# Mutating a nanobody against a Flavobacterium DUF4352 protein

The target is a DUF4352 domain-containing protein from Flavobacterium.

Target sequence: MYNSVFFHTVLLFLGAISGQLSTQLQSDIATAKTTLNPQVLEIKKQITGGGTIDLIDATTNRIDGICSFDKNILQTGRAFVLDQISIGYAKDAATGKEGSLKYNIAAPAPLLNALFIINQNGREVLRMPVADLHNIAAGQNVNDQYTQLKSLCYLVDDKSITLQLKFAPGVVMDDTTDKHYVYLRLNGLQTSIKAS

Starting nanobody, numbered sequentially: QLQLVESGGGLVQAGGSMRLSCAASGTFDFLIMGWHRQAPGKQRELVAKIILGKTLYDDSVKGRFTISRDNTKNTVYLQMNSLKVEDTAVYYCAAILQENPRGEYWGQGTQVTVSS

The two are predicted to dock like this:
Amino acid sequence: MYNSVFFHTVLLFLGAISGQLSTQLQSDIATAKTTLNPQVLEIKKQITGGGTIDLIDATTNRIDGICSFDKNILQTGRAFVLDQISIGYAKDAATGKEGSLKYNIAAPAPLLNALFIINQNGREVLRMPVADLHNIAAGQNVNDQYTQLKSLCYLVDDKSITLQLKFAPGVVMDDTTDKHYVYLRLNGLQTSIKAS
Amino acid sequence: QLQLVESGGGLVQAGGSMRLSCAASGTFDFLIMGWHRQAPGKQRELVAKIILGKTLYDDSVKGRFTISRDNTKNTVYLQMNSLKVEDTAVYYCAAILQENPRGEYWGQGTQVTVSS
Repeated sequence: MYNSVFFHTVLLFLGAISGQLSTQLQSDIATAKTTLNPQVLEIKKQITGGGTIDLIDATTNRIDGICSFDKNILQTGRAFVLDQISIGYAKDAATGKEGSLKYNIAAPAPLLNALFIINQNGREVLRMPVADLHNIAAGQNVNDQYTQLKSLCYLVDDKSITLQLKFAPGVVMDDTTDKHYVYLRLNGLQTSIKAS
Repeated sequence: QLQLVESGGGLVQAGGSMRLSCAASGTFDFLIMGWHRQAPGKQRELVAKIILGKTLYDDSVKGRFTISRDNTKNTVYLQMNSLKVEDTAVYYCAAILQENPRGEYWGQGTQVTVSS
């Protein structure tokens, strides 16, 4: 259930940072032509067992149920403000299982010790250990899987985004037989153009 | 546990000035701090807010009221000049924390009465 305080807070926040948004979105906000929609931007991705991994890039395709990003850019008019993040983990013997796994098992120590890093256009949006974002609560409440950030984060439209997992130097996952999969969720509100 | 305490209200003649203060009970990382008011029989309305160092004012007070913040004391002020009878209301301090953008904290309010 989405809180009206949160919607109003995000509207004010977008106004305060509007100089960083596209010219079109700045105009749409100033003339009340935008609305906010609850959104989870998600990525389910097979990853290698170490190094620095980009979860999206210029070749990324949007696939319903697997990846919300088309390339590494948010479309004009589609800025995103988030306050919660989750990183889930799964493994399987086969490739191509992104859409069919449960992502409900404990991540191995190398992944827990890795950093999750968001950058956009020279701005470091967030830098946190995966361990702080990987919650395997005993309950079945989806909200228990999210980490509440200490401050609002935002992704502007029309600028390249880097989403990275960075393993510690020389650290790799021990299991080389199974394929490793991560499930990133960014929970927040996304701008769109009002109907009519 | 955040508590907000307003002070500085009272009776003032039209055309006069008054400064309201809102003190936080401790050190917190604020996303938004601001003032609302509620006149008798009316709904509570925004007066002024500070977010990310930027100020916002309701059109009815623009040019007459100034919101400011003292970061060293975790206090927000509302300087009210050229007061009108229409400014008579209970003034409430409100805040939203960076770590809880879904919740809003309110003070108890302070009465401002502008006489003609």

All structures and binding effects here are predicted, not measured, and may be mistaken.

Trial 1. With tryptophan in place of Leu31 and valine in place of Ile32, both in CDR1, predicted binding is far weaker than for the starting design, which remains the current lead. Leu31 rests against target Phe13 and Leu152, and Ile32 against target Thr9 and Leu12. The variant has no reliable pose. The indole may crowd its site, or the valine may leave a gap.

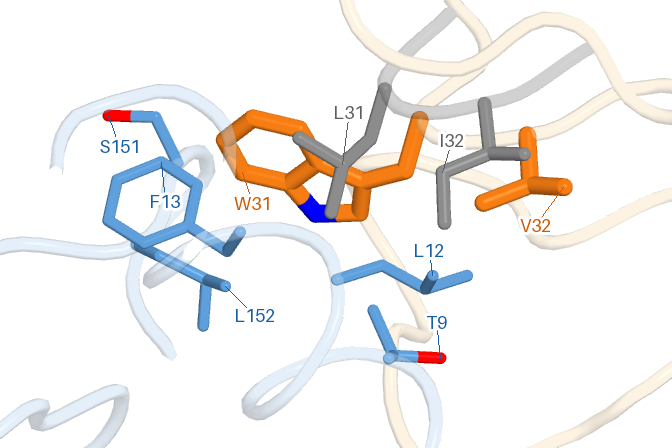
Tryptophan at 31 and valine at 32 near target Thr9, Leu12, Phe13 and Leu152, with old side chains gray, new ones orange and target residues blue. Here and below, any dashes link polar atoms that lie close in one sampled model; the text counts only contacts that most of the models share.

Trial 2. For arginine in place of Gln98 and glutamine in place of Glu104, both in CDR3, the binding prediction is a loss. Position 98 still touches target Ser151 and position 104 still touches target Val5, so the contacts don't explain it. Added positive charge near target Lys150 is one possible cause.

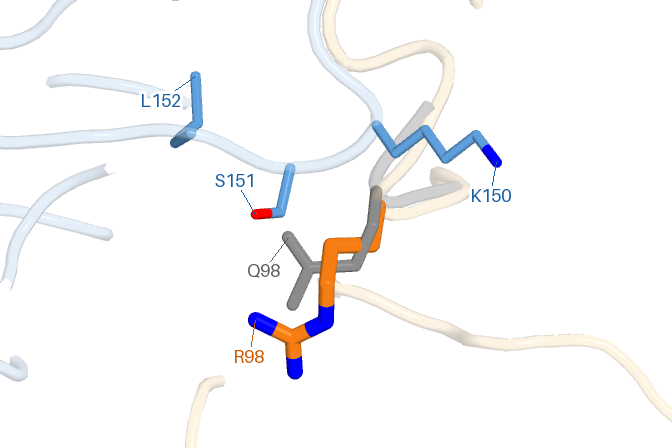
Arginine in place of Gln98, beside target Lys150, Ser151 and Leu152.

Trial 3. The binder takes histidine in place of Leu31 and, in CDR2, phenylalanine in place of Lys54. What follows is a severe impairment of modelled binding, with no dependable pose. Lys54 normally lies against target Ala16 and hydrogen bonds to its backbone, which a phenyl ring cannot do. Histidine also brings polarity to a hydrophobic contact, so either mutation could be responsible.

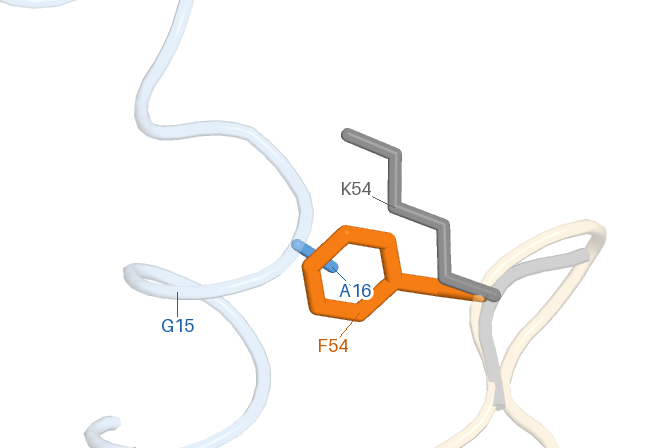
Phenylalanine in place of Lys54, overlaid on the earlier pose near target Gly15 and Ala16.

Trial 4. With methionine in place of Lys54 alone, predicted affinity goes down sharply, and the binder cannot be placed with confidence. Methionine has similar reach but no amine, which suggests that the hydrogen bond to target Ala16, or the charge, matters beyond simple packing.

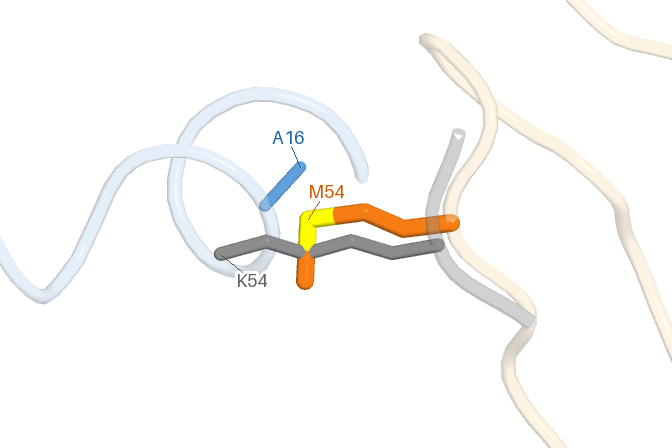
Methionine in place of Lys54, beside target Ala16.

Trial 5. With asparagine in place of Ile51 in CDR2 and tyrosine in place of Glu99 in CDR3, computed binding is far weaker than for the current lead. Ile51 covers Leu12 and Phe13 on the target helix, while Glu99 makes a backbone-to-backbone hydrogen bond with target Lys150. No trustworthy pose emerges. Polar asparagine seems a poor match for that greasy helix face, though the tyrosine may also contribute.

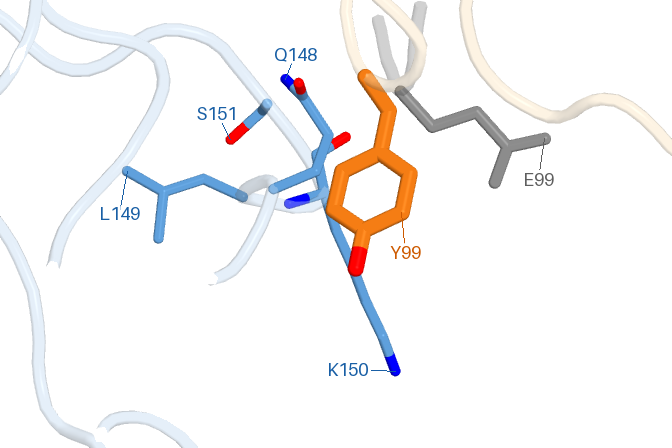
Tyrosine in place of Glu99, overlaid on the earlier pose near target Gln148 to Ser151.

Trial 6. The binding prediction for asparagine in place of Arg102, in CDR3, is a large loss. The arginine forms a salt bridge with target Asp83, leans on target Phe6 and hydrogen bonds through its backbone to target Asn3. The variant's pose is uncertain, but asparagine is neutral and probably too short to span these partners.

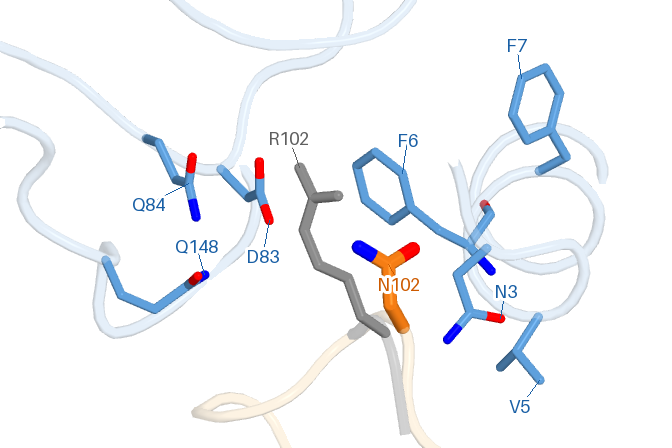
Asparagine in place of Arg102, overlaid on the earlier pose near target Asn3, Phe6 and Asp83.

Trial 7. The binder receives glycine in place of Leu52 in CDR2 and tyrosine in place of Pro101 in CDR3. The predicted result is heavily impaired binding and no settled pose. Leu52 contacts target Phe13 and Ala16, and Pro101 sits among target Phe6, Asp83 and Leu152. Glycine removes hydrophobic surface, while tyrosine adds bulk and frees a constrained backbone; either could hurt.

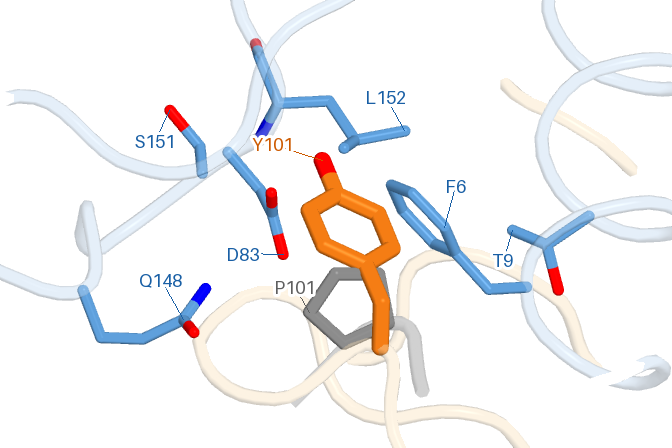
Tyrosine in place of Pro101, overlaid on the earlier pose near target Phe6, Asp83 and Leu152.

Trial 8. With asparagine in place of Gln98, predicted affinity goes up, and this variant becomes the current lead. Both amides touch target Ser151, so no new contact accounts for the gain. A side chain one methylene shorter may simply fit more easily against this target loop.

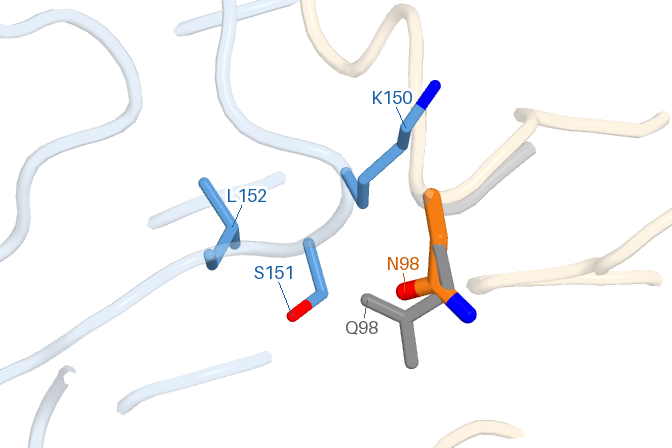
Asparagine in place of Gln98, beside target Lys150, Ser151 and Leu152.

Trial 9. With valine in place of Ile96 in CDR3, modelled binding is stronger than for the current lead, and the mutation is kept. Isoleucine presses on target Thr9, whereas valine only grazes it. Less contact is no obvious benefit, but a smaller branched residue might let the neighbouring loops settle better.

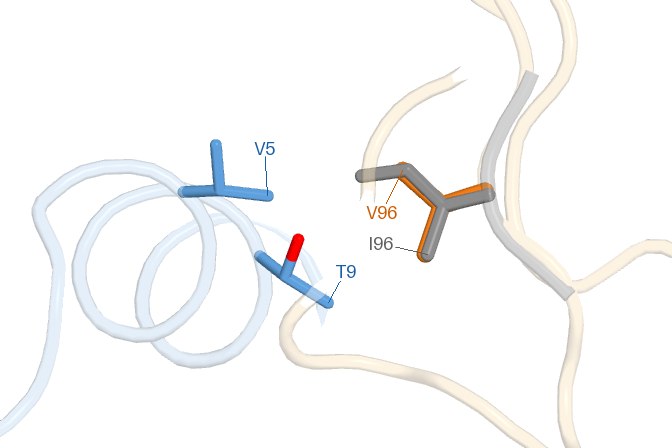
Valine in place of Ile96, near target Val5 and Thr9.

Trial 10. For leucine in place of Ile32 and isoleucine back in place of Val96, the binding prediction is a large loss. Ile96 regains its contact with target Thr9, and binder Leu31 now reaches that residue too. However, Leu32 leaves Thr9 and hardly meets target Leu12, and binder Lys54 loses its hydrogen bond to target Ala16. The reversal at 96 probably costs something, and the altered branching at 32 may add to it.

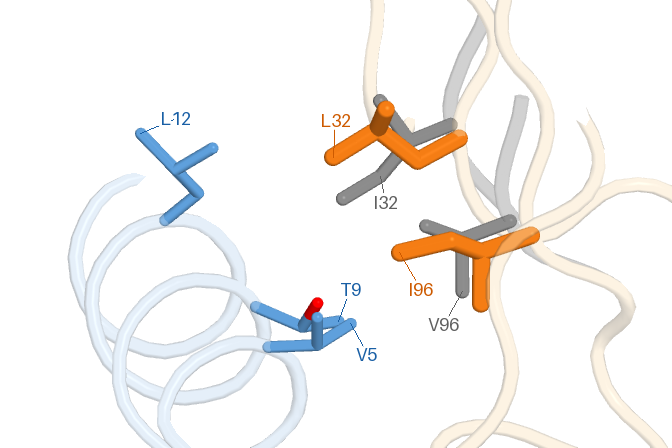
Leucine at 32 and isoleucine at 96, near target Val5, Thr9 and Leu12.

Trial 11. The binder gets tyrosine in place of Val96. What follows is a major impairment of predicted binding. Valine's light touch on target Thr9 gives way to a complex with no clear pose. Since valine also beats isoleucine, space here is likely tight.

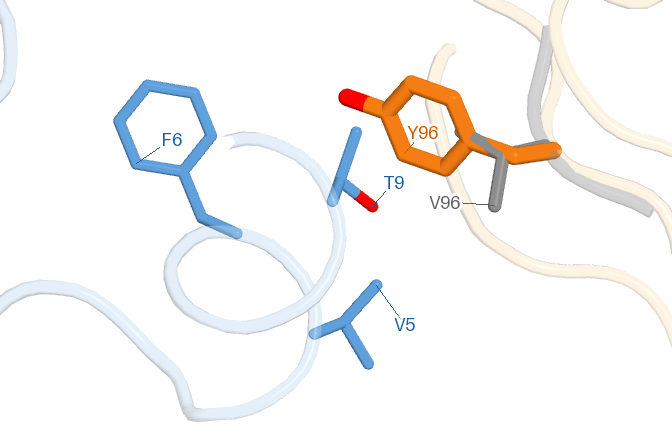
Tyrosine in place of Val96, overlaid on the earlier pose near target Val5, Phe6 and Thr9.

Trial 12. With proline in place of Thr55 in CDR2 and tyrosine in place of Arg102, computed affinity goes up, and both mutations enter the current lead. Tyr102 keeps the contacts with target Phe6 and Asn3 and trades the Asp83 salt bridge for a hydrogen bond. It also lies against target Tyr2 and Gln148, hydrogen bonding to the latter. Elsewhere, binder Ile32 lets go of target Leu12, and binder Pro101 of target Asp83. Position 55 makes no lasting target contact before or after, but proline could stiffen its loop, so the credit cannot be assigned.

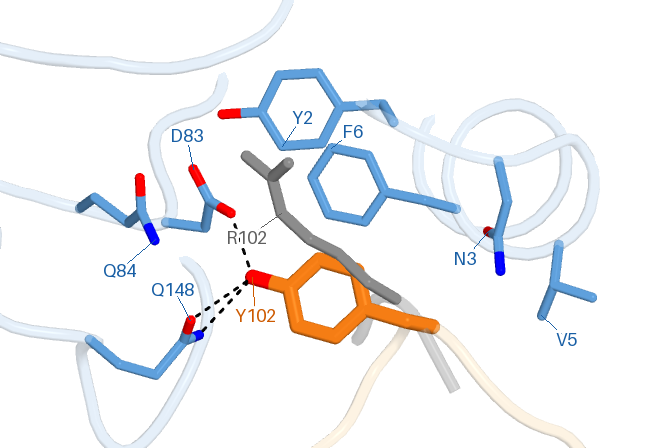
Tyrosine in place of Arg102, among target Tyr2, Asn3, Phe6, Asp83 and Gln148.

Trial 13. With threonine in place of Tyr102, predicted binding is far weaker than for the current lead, and the pose is unreliable. Threonine retains a hydroxyl but presumably cannot carry it out to target Asp83 and Gln148, and it has no ring to offer target Tyr2 and Phe6.

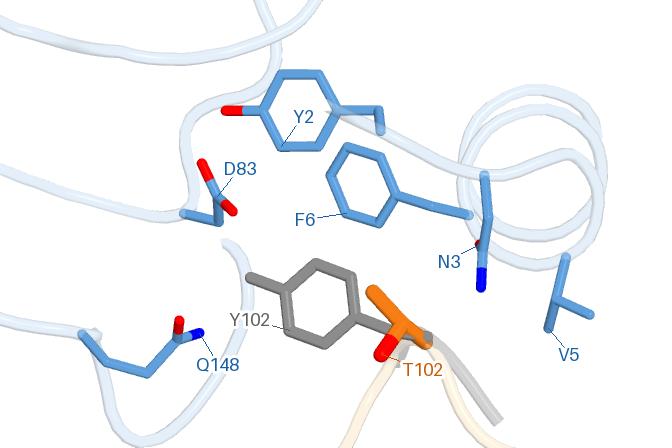
Threonine in place of Tyr102, overlaid on the earlier pose near target Tyr2, Phe6, Asp83 and Gln148.

Trial 14. For valine in place of Ile51 and phenylalanine in place of Tyr102, the binding prediction is a large loss, without a convincing pose. Phenylalanine lacks the hydroxyl for bonding to target Asp83 and Gln148, while valine offers less surface to target Leu12 and Phe13. This trial cannot separate the two effects.

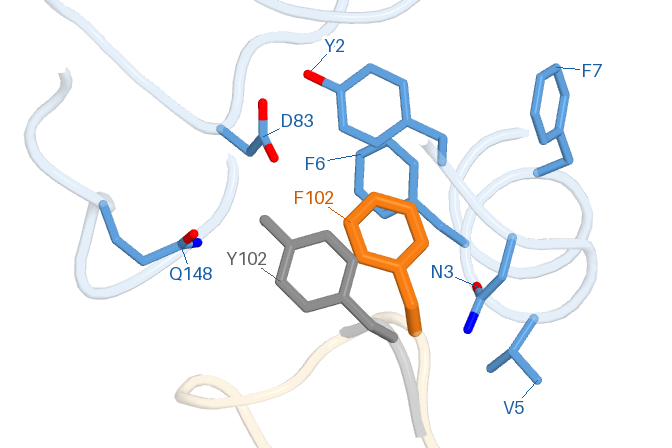
Phenylalanine in place of Tyr102, overlaid on the earlier pose near target Tyr2, Phe6, Asp83 and Gln148.

Trial 15. The binder takes tyrosine in place of Leu31 and arginine in place of Ile51. Modelled binding is badly impaired, with no well-defined pose, so the current lead stands. Both original residues contact target Phe13, and Ile51 also meets target Leu12. Extra bulk, or a charge on this hydrophobic patch, could explain the drop.

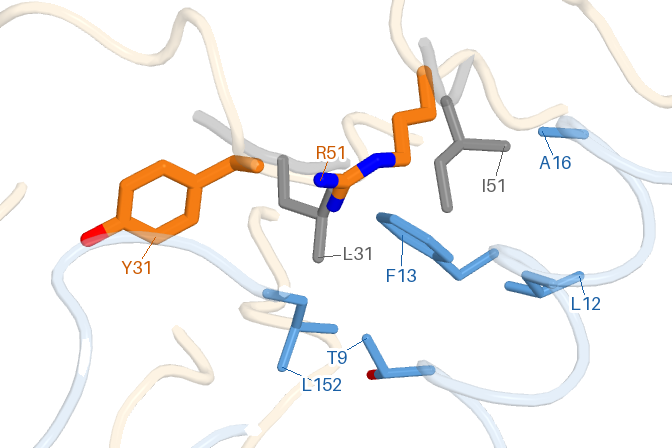
Tyrosine at 31 and arginine at 51, overlaid on the earlier pose near target Leu12, Phe13 and Leu152.

The best design carries Pro55, Val96, Asn98 and Tyr102. It is predicted to bind far better than the start, through a confidently modelled interface.

Final sequence: QLQLVESGGGLVQAGGSMRLSCAASGTFDFLIMGWHRQAPGKQRELVAKIILGKPLYDDSVKGRFTISRDNTKNTVYLQMNSLKVEDTAVYYCAAVLNENPYGEYWGQGTQVTVSS

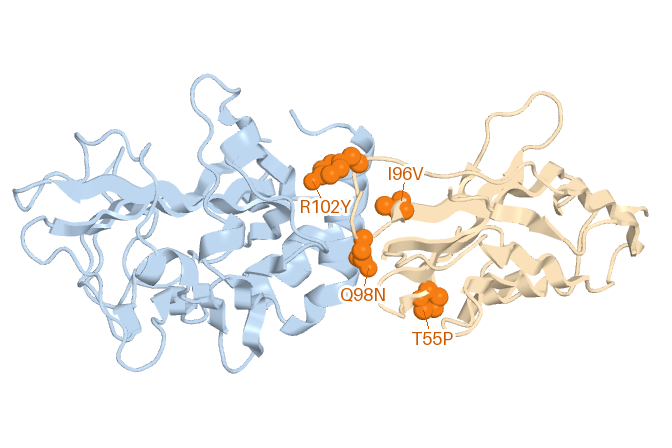
The final complex, with the target pale blue, the binder pale orange and side chains that differ from the start as orange spheres.

Against this target, the predictions favor aliphatic side chains at binder positions 31, 32, 51 and 52, covering the target helix from Thr9 to Ala16, with Lys54 bonding to the backbone of Ala16. In CDR3 they favor a small valine at 96, a short amide at 98 and a long hydrogen-bond donor at 102, where tyrosine, tested alongside Pro55, reaches target Phe6, Asp83 and Gln148. The best model also pairs binder Lys49 with target His8, Glu99 with the target Lys150 backbone, Pro101 with target Phe6 and Leu152, and Glu104 with target Val5.

The clearest things to avoid are a nonpolar residue at 54, bulk at 96 and a short side chain at 102. Aromatic or polar replacements in the aliphatic patch also look unfavorable, though that evidence comes only from paired mutations.